# Mutating a minibinder against the endoribonuclease YbeY

Target, bacterial YbeY: MRVLIRNQQRRPVDRQWLRRIARRAIEVERGARGAELSVLLTGDDMIRDLNRRYRGADAATDVLAFPQEEGEGASAESLPQAGEMLLGDVVISVEAAARQAAEQGHSLDRELGLLLVHGILHLLGWDDSTPRQRRRMMERGREVVDSL

Starting minibinder, 67 residues: MKLFPFPGIFIRFLKEKGFSPEDLAKAVEAWRRAAEKSDDDEPFDFSSSSDLDRSAIEFMREVLKSQ

Backbone model:
Amino acid sequence: MRVLIRNQQRRPVDRQWLRRIARRAIEVERGARGAELSVLLTGDDMIRDLNRRYRGADAATDVLAFPQEEGEGASAESLPQAGEMLLGDVVISVEAAARQAAEQGHSLDRELGLLLVHGILHLLGWDDSTPRQRRRMMERGREVVDSL
Amino acid sequence: MKLFPFPGIFIRFLKEKGFSPEDLAKAVEAWRRAAEKSDDDEPFDFSSSSDLDRSAIEFMREVLKSQ
């Protein structure tokens, strides 16, 4: 299992703890099977640019998920069906996370952990199109973060 | 250049550019090998999505050259 975390912002964050969160989320969802994940910690301007460029214009966002696989067509040509799984990218605005942490009354690191799990669940095929689905994803994120 | 692309963004961009599934698979495998050697603290130099697009093309050119 490999979690690569790249940082393009100046606010202090506990990257080692975030790596542990990612490993835990993957373990909870996939068991002992390995996965590979790329994480970008950035700010509002960059995540907005990426959202516009690659997702087709969502104005405000705190976390983006870019799966390596977007459907069966791509999976047929590039996949290991068994073994290692390359999930893709999770991109987090630390500026947005800081505002949300203040609003929620908890630490920045906790907010980043919740956003990271949320992104990982999206890469694993979870959907939050309905309020119930969104609540389930939020609940699972809290379970993962609280387990550390 | 040692820019190490983001695999989800990278593959999405290369699909838009019309790279074959075979070439995409080569790119993913090259990414895995590069990731094994990568350090979290390695310099990370881009300022916009345009820089990422450029780096994805450069990475792909290196992949195809080493064939």

The site spans a target sheet carrying Leu4, Ser38, Leu40, Phe66 and Asp89, a helix carrying Asp49, Arg53 and Tyr54, and nearby loops. The binder's first helix lies against target Tyr54, Phe66 and Asp89, its second reaches target Glu36 and Leu86, and its third meets target Asp49 and Arg53. An acidic binder loop faces target Arg15 and Arg19.

All structures and effects here come from prediction, not measurement, and real binding may differ. Each trial mutates the binder's parent sequence, meaning the best design so far.

## Trial 1: p.Pro7His and p.Pro21Gln

With p.Pro7His and p.Pro21Gln in place, the target is predicted to be engaged less well than by the parent sequence. In helix 1, His7 trades proline's packing on target Ser38 for hydrogen bonds to target Gly88 and Asp89. Gln21, in helix 2, reaches the backbone of target Glu77. However, binder Trp31 leaves target Leu86, and the new polar contacts may not repay the lost packing.

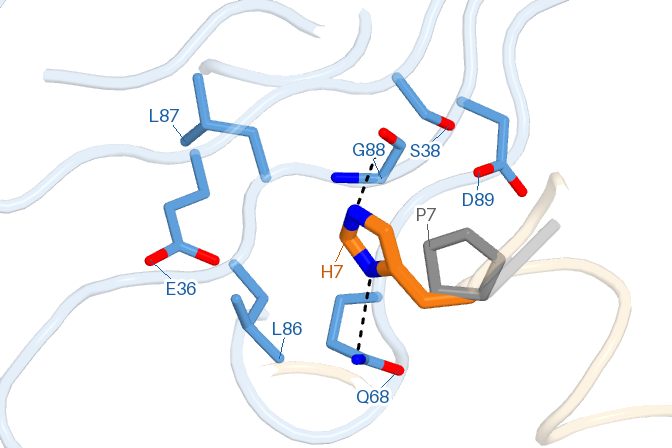
Position 7 in p.Pro7His, with the old side chain gray, the new one orange, and target residues including Ser38, Leu86 and Gly88 blue. Here and below, any dashes link polar atoms that lie close in one sampled model; the discussion ignores those that don't recur across predictions.

## Trial 2: p.Gly8Tyr and p.Lys15Val

Introduced into the parent sequence, p.Gly8Tyr and p.Lys15Val produce a predicted loss in binding. Gly8 hydrogen-bonds to target Asp89 through its backbone. Tyr8 gives this up and lays its ring against target Glu36, Ser38 and Leu86, while Val15 loses lysine's marginal contacts. The binder shifts, suggesting that position 8 has little room.

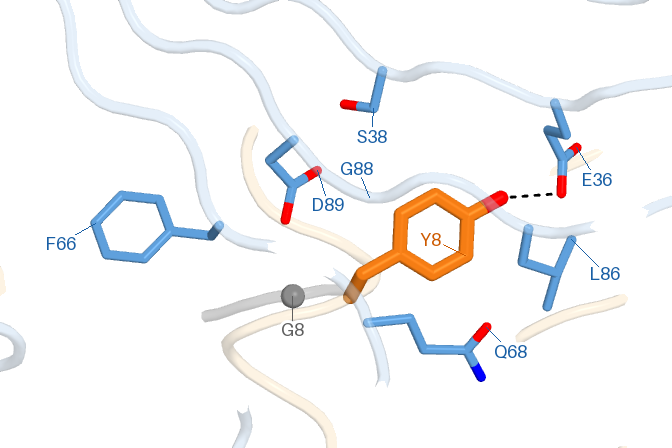
The p.Gly8Tyr site with target Glu36, Ser38, Leu86 and Asp89.

## Trial 3: p.Ala35Asp and p.Ser48Val

Note on p.Ala35Asp and p.Ser48Val: predicted binding goes down. In helix 2, Asp35 replaces a backbone hydrogen bond to target Arg2 with salt bridges to target Arg2 and Arg6. Val48, in a loop, makes no lasting contact. The charges match, but perhaps at a price, as binder Arg12 stops packing on target Tyr54 and binder Trp31 moves from target Leu86 to Leu4.

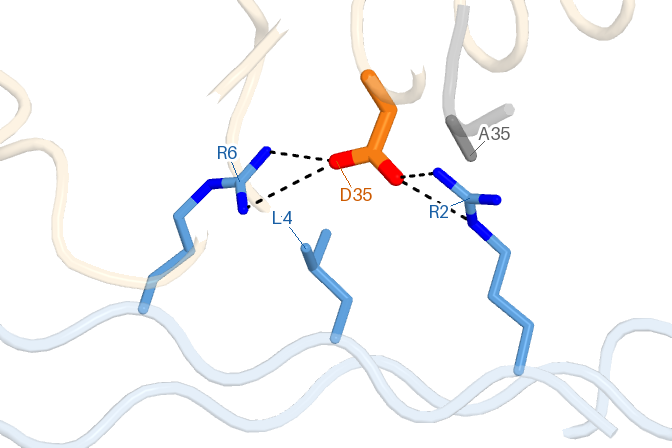
The p.Ala35Asp site with target Arg2, Leu4 and Arg6.

## Trial 4: p.Gly8Thr and p.Phe13His

Basically, p.Gly8Thr and p.Phe13His push predicted binding downward. Thr8 keeps the backbone bond to target Asp89 and adds a side-chain one, while His13 loses phenylalanine's faint contact with target Arg53 and Tyr54. Binder Ile9 and Arg12 lose packing on target Leu50 and Tyr54, respectively, so helix 1 may be seated less well.

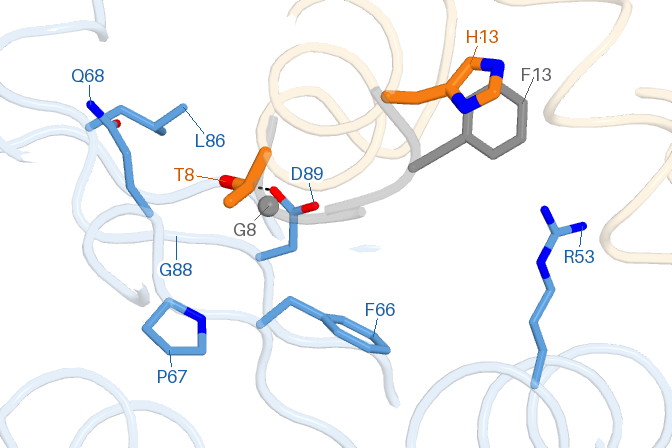
The p.Gly8Thr and p.Phe13His sites with target Arg53, Pro67, Gln68 and Asp89.

## Trial 5: p.Phe6Tyr and p.Phe44Trp

With p.Phe6Tyr and p.Phe44Trp in place, modelled binding is weaker than that of the parent sequence. Both loop phenylalanines rest on target Leu40. Tyr6 stays there and also touches target Arg6 and Asp89, but Trp44 is left with a backbone hydrogen bond to target Gln8. Larger rings may fit this patch less neatly.

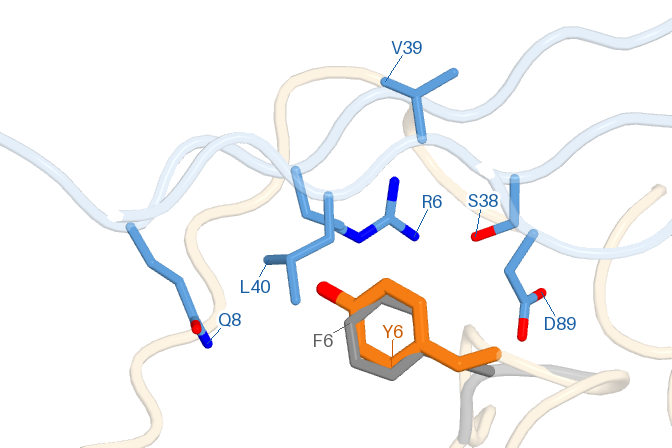
The p.Phe6Tyr site with target Arg6, Leu40 and Asp89.

## Trial 6: p.Pro5Gly and p.Arg32Val

Introduced into the parent sequence, p.Pro5Gly and p.Arg32Val produce a large loss in predicted binding. The binder can no longer be placed reliably, so its new contacts are unknown. Valine cannot form Arg32's salt bridge with target Glu36, and glycine may loosen the loop where Pro5 grazes target Arg6. Either could be responsible.

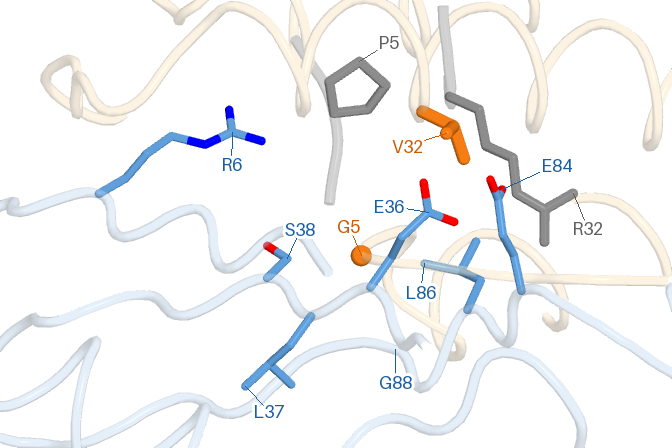
The p.Pro5Gly and p.Arg32Val variant laid onto the parent's pose, with target Arg6 and Glu36.

## Trial 7: p.Ile9Leu and p.Ala30Gly

Note on p.Ile9Leu and p.Ala30Gly: predicted binding goes up sharply. Leu9 lets go of target Leu50 but keeps isoleucine's packing on target Tyr54 and Phe66 and its backbone bond to target Asp89. Position 30, in helix 2, has no stable target contact before or after. Binder Trp31 gains target Leu4, and binder Asp40 switches its salt bridge from target Arg19 to Arg2.

Leucine generally suits a helix better than isoleucine and may settle more easily against these aromatic rings, though its effect is not isolated. Both mutations enter the parent sequence.

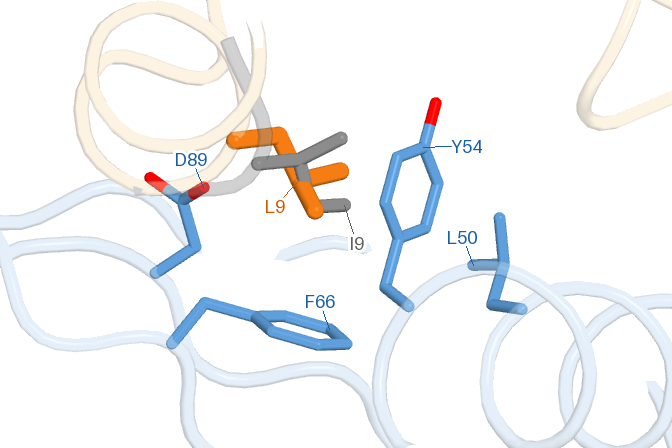
The p.Ile9Leu site with target Leu50, Tyr54, Phe66 and Asp89.

## Trial 8: p.Arg12Lys and p.Lys15Arg

Basically, p.Arg12Lys and p.Lys15Arg push predicted binding far downward. Lys12 still packs on target Tyr54 and pairs with target Glu70, but lacks arginine's hydrogen bond to the Tyr54 backbone. Position 15 only skims target Gln68 with either residue. Arginine's broad guanidinium group may therefore offer something at position 12 that charge alone does not.

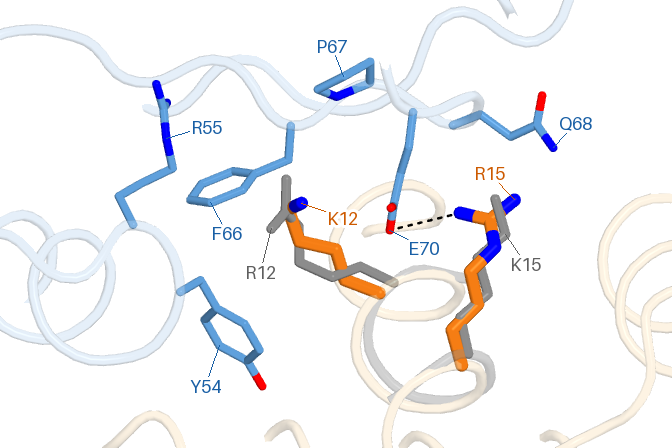
The p.Arg12Lys and p.Lys15Arg sites with target Tyr54, Gln68 and Glu70.

## Trial 9: p.Pro7His and p.Pro21Gln

With p.Pro7His and p.Pro21Gln in place, the target is predicted to be engaged far less well than by the updated parent sequence. His7 again bonds to target Gly88 and Asp89, while Gln21 now finds no partner. Binder Pro5 and Phe6 both come off target Arg6, hinting that proline's rigidity at position 7 helps shape the preceding loop.

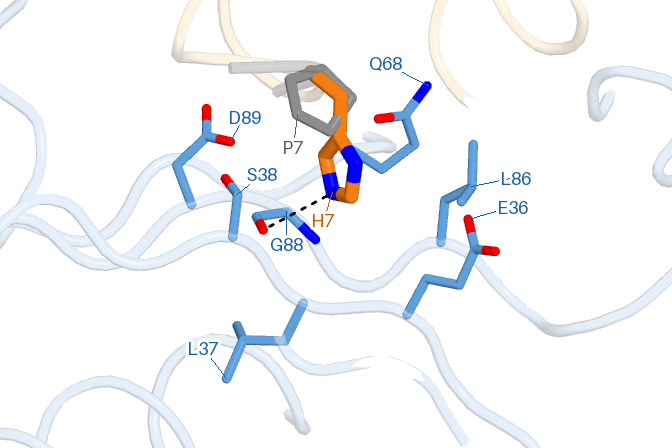
The p.Pro7His site with target Leu86, Gly88 and Asp89.

## Trial 10: p.Pro5Tyr and p.Asp40Glu

Introduced into the parent sequence, p.Pro5Tyr and p.Asp40Glu produce a steep drop in computed binding. Tyr5 packs on target Leu4 and Ser38 instead of Arg6. The longer Glu40 pairs with target Arg19 rather than Arg2, and binder residues 40 and 42 lose their backbone bonds to target Arg6. Both loops seem to lose their fit along this strand.

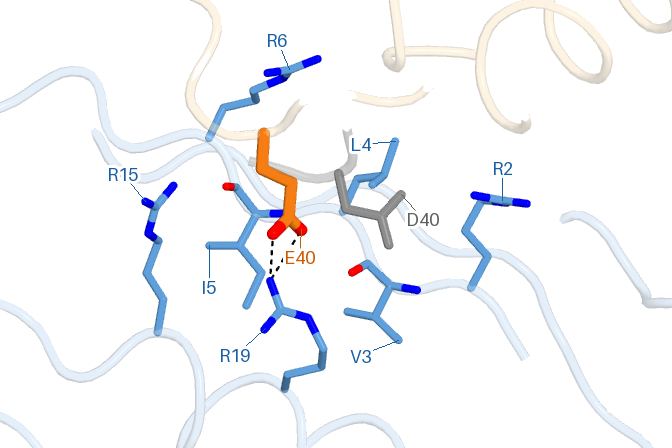
The p.Asp40Glu site with target Arg2, Ile5, Arg6 and Arg19.

## Trial 11: p.Lys15Arg and p.Ser49Ala

Note on p.Lys15Arg and p.Ser49Ala: predicted binding goes down a long way. Arg15 in the binder gains a hydrogen bond to the backbone of target Gln68. In helix 3, Ala49 still touches target Arg53 but loses serine's hydrogen bonding to target Asp49. The hydroxyl, a good partner for a carboxylate, may help anchor this helix.

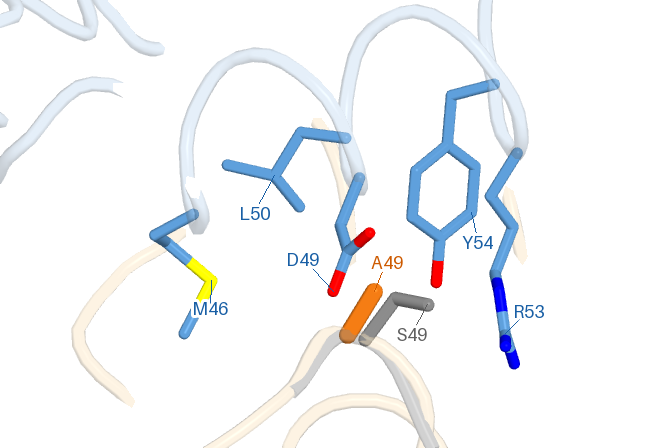
The p.Ser49Ala site with target Asp49 and Arg53.

## Trial 12: p.Arg12Lys and p.Ser49Ala

Basically, p.Arg12Lys and p.Ser49Ala push modelled binding steeply downward. The binder changes position. Lys12 packs on target Tyr54 and Phe66 without the salt bridge to target Glu70, and Ala49 loses its hold on the target. Every pairing of the mutations in trials 8, 11 and 12 fares badly, so no single one explains all the losses.

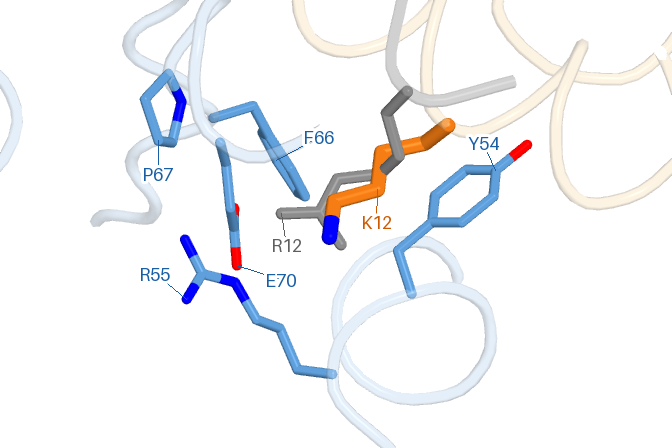
The p.Arg12Lys site with target Tyr54, Phe66 and Glu70.

## Trial 13: p.Phe13Leu and p.Asp40Phe

With p.Phe13Leu and p.Asp40Phe in place, expected binding is weaker than that of the parent sequence. Leu13 gains packing on target Tyr54. Phe40 lies against target Leu4, Ile5 and Arg6, but forfeits aspartate's salt bridge to target Arg2 and its backbone hydrogen bonds. Losing these polar links could mask any benefit at position 13.

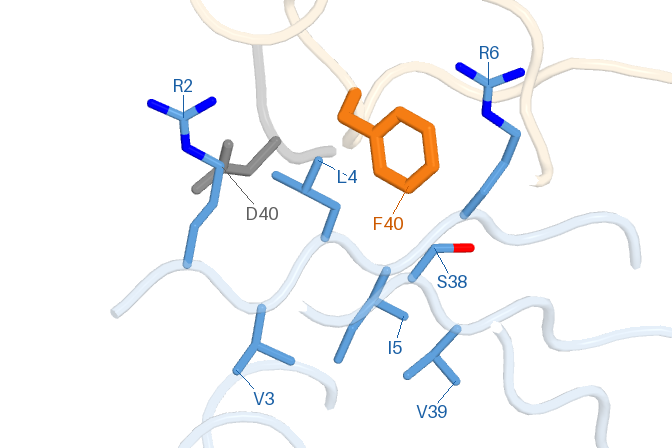
The p.Asp40Phe site with target Arg2, Leu4, Ile5 and Arg6.

## Trial 14: p.Gly8Ala and p.Asp53Glu

Introduced into the parent sequence, p.Gly8Ala and p.Asp53Glu produce a large predicted loss in binding. Ala8 keeps the bond to target Asp89 and presses on target Gly88. In helix 3, Glu53 preserves aspartate's links to target Arg53 and Tyr54. These contacts hardly explain the loss, but binder Arg12 stops packing on target Tyr54, as with the other Gly8 replacements. Even a methyl group may displace helix 1.

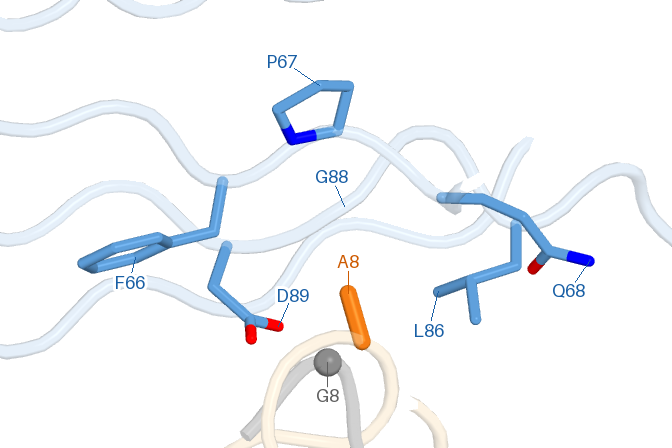
The p.Gly8Ala site with target Gly88 and Asp89.

## Trial 15: p.Phe13Ile and p.Glu36Ala

Note on p.Phe13Ile and p.Glu36Ala: predicted binding goes up. Ile13 packs on target Tyr54, whereas phenylalanine only brushes target Arg53. Binder position 36, in helix 2, stays at the fringe of target Arg2. Binder Ser49 also gains packing and a backbone hydrogen bond with target Tyr54.

A compact hydrophobic residue may help enclose that tyrosine. Yet Leu13 makes the same contact in a losing pair, so it cannot guarantee a gain. Both mutations join the parent sequence.

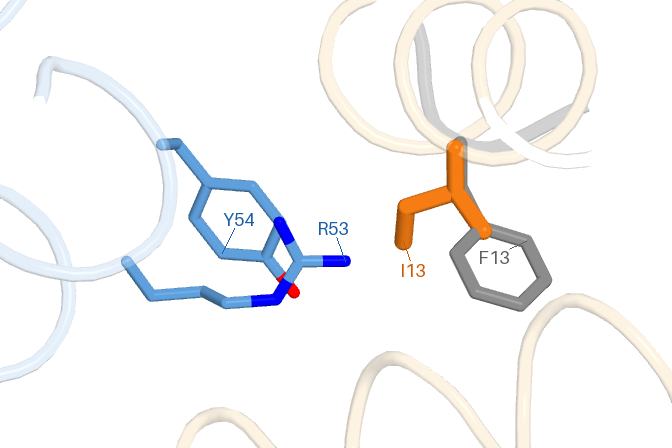
The p.Phe13Ile site with target Arg53 and Tyr54.

## Trial 16: p.Glu16Gln and p.Asp41Gln

Basically, p.Glu16Gln and p.Asp41Gln push predicted binding downward. In helix 1, Gln16 exchanges a salt bridge with target Arg53 for a hydrogen bond to its backbone and packing on target Tyr54. In the acidic loop, Gln41 loses the salt bridge to target Arg19. Neutral amides are probably poorer partners for these arginines.

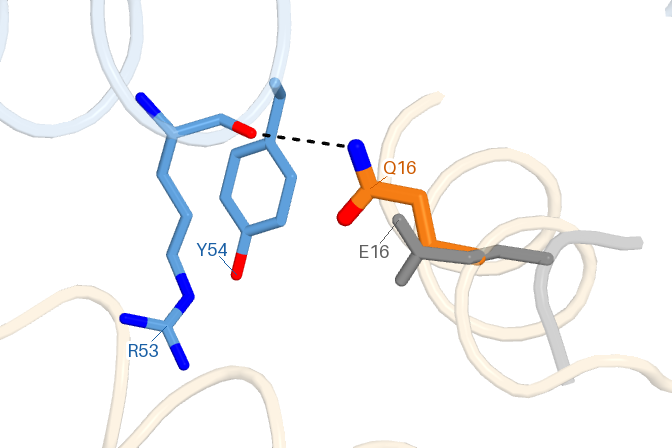
The p.Glu16Gln site with target Arg53 and Tyr54.

## What the target wants

The best design comes from trial 15 and carries p.Ile9Leu, p.Phe13Ile, p.Ala30Gly and p.Glu36Ala. Its interface is confidently modelled, and its predicted binding is far better than that of the starting design.

Final sequence: MKLFPFPGLFIRILKEKGFSPEDLAKAVEGWRRAAAKSDDDEPFDFSSSSDLDRSAIEFMREVLKSQ

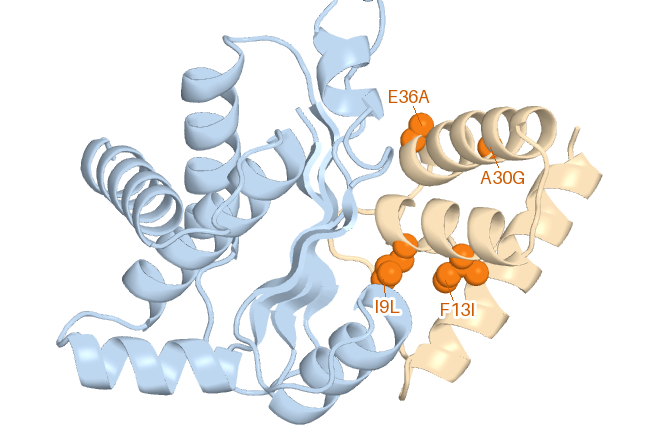
The final complex, with the target pale blue, the binder pale orange and side chains that differ from the start as orange spheres.

Because mutations come in pairs, preferences at single positions remain inferences. The predictions favor aliphatic binder residues, Leu9 and Ile13, against target Tyr54, with Arg12 linking that tyrosine to target Glu70. They favor Gly8 beside target Asp89, prolines at binder positions 5 and 7, and phenylalanines near target Leu40. Binder Trp31 covers target Leu4 and Leu86.

Around this core, the predictions favor matched polar groups: binder Ser49 with target Asp49, binder Arg32 with target Glu36, binder Glu16 and Asp53 with target Arg53, and binder Asp40 and Asp41 with target Arg2 and Arg19. They argue against adding a side chain at position 8, enlarging the loop aromatics, neutralizing these charges, or assuming that a similar residue will serve equally well.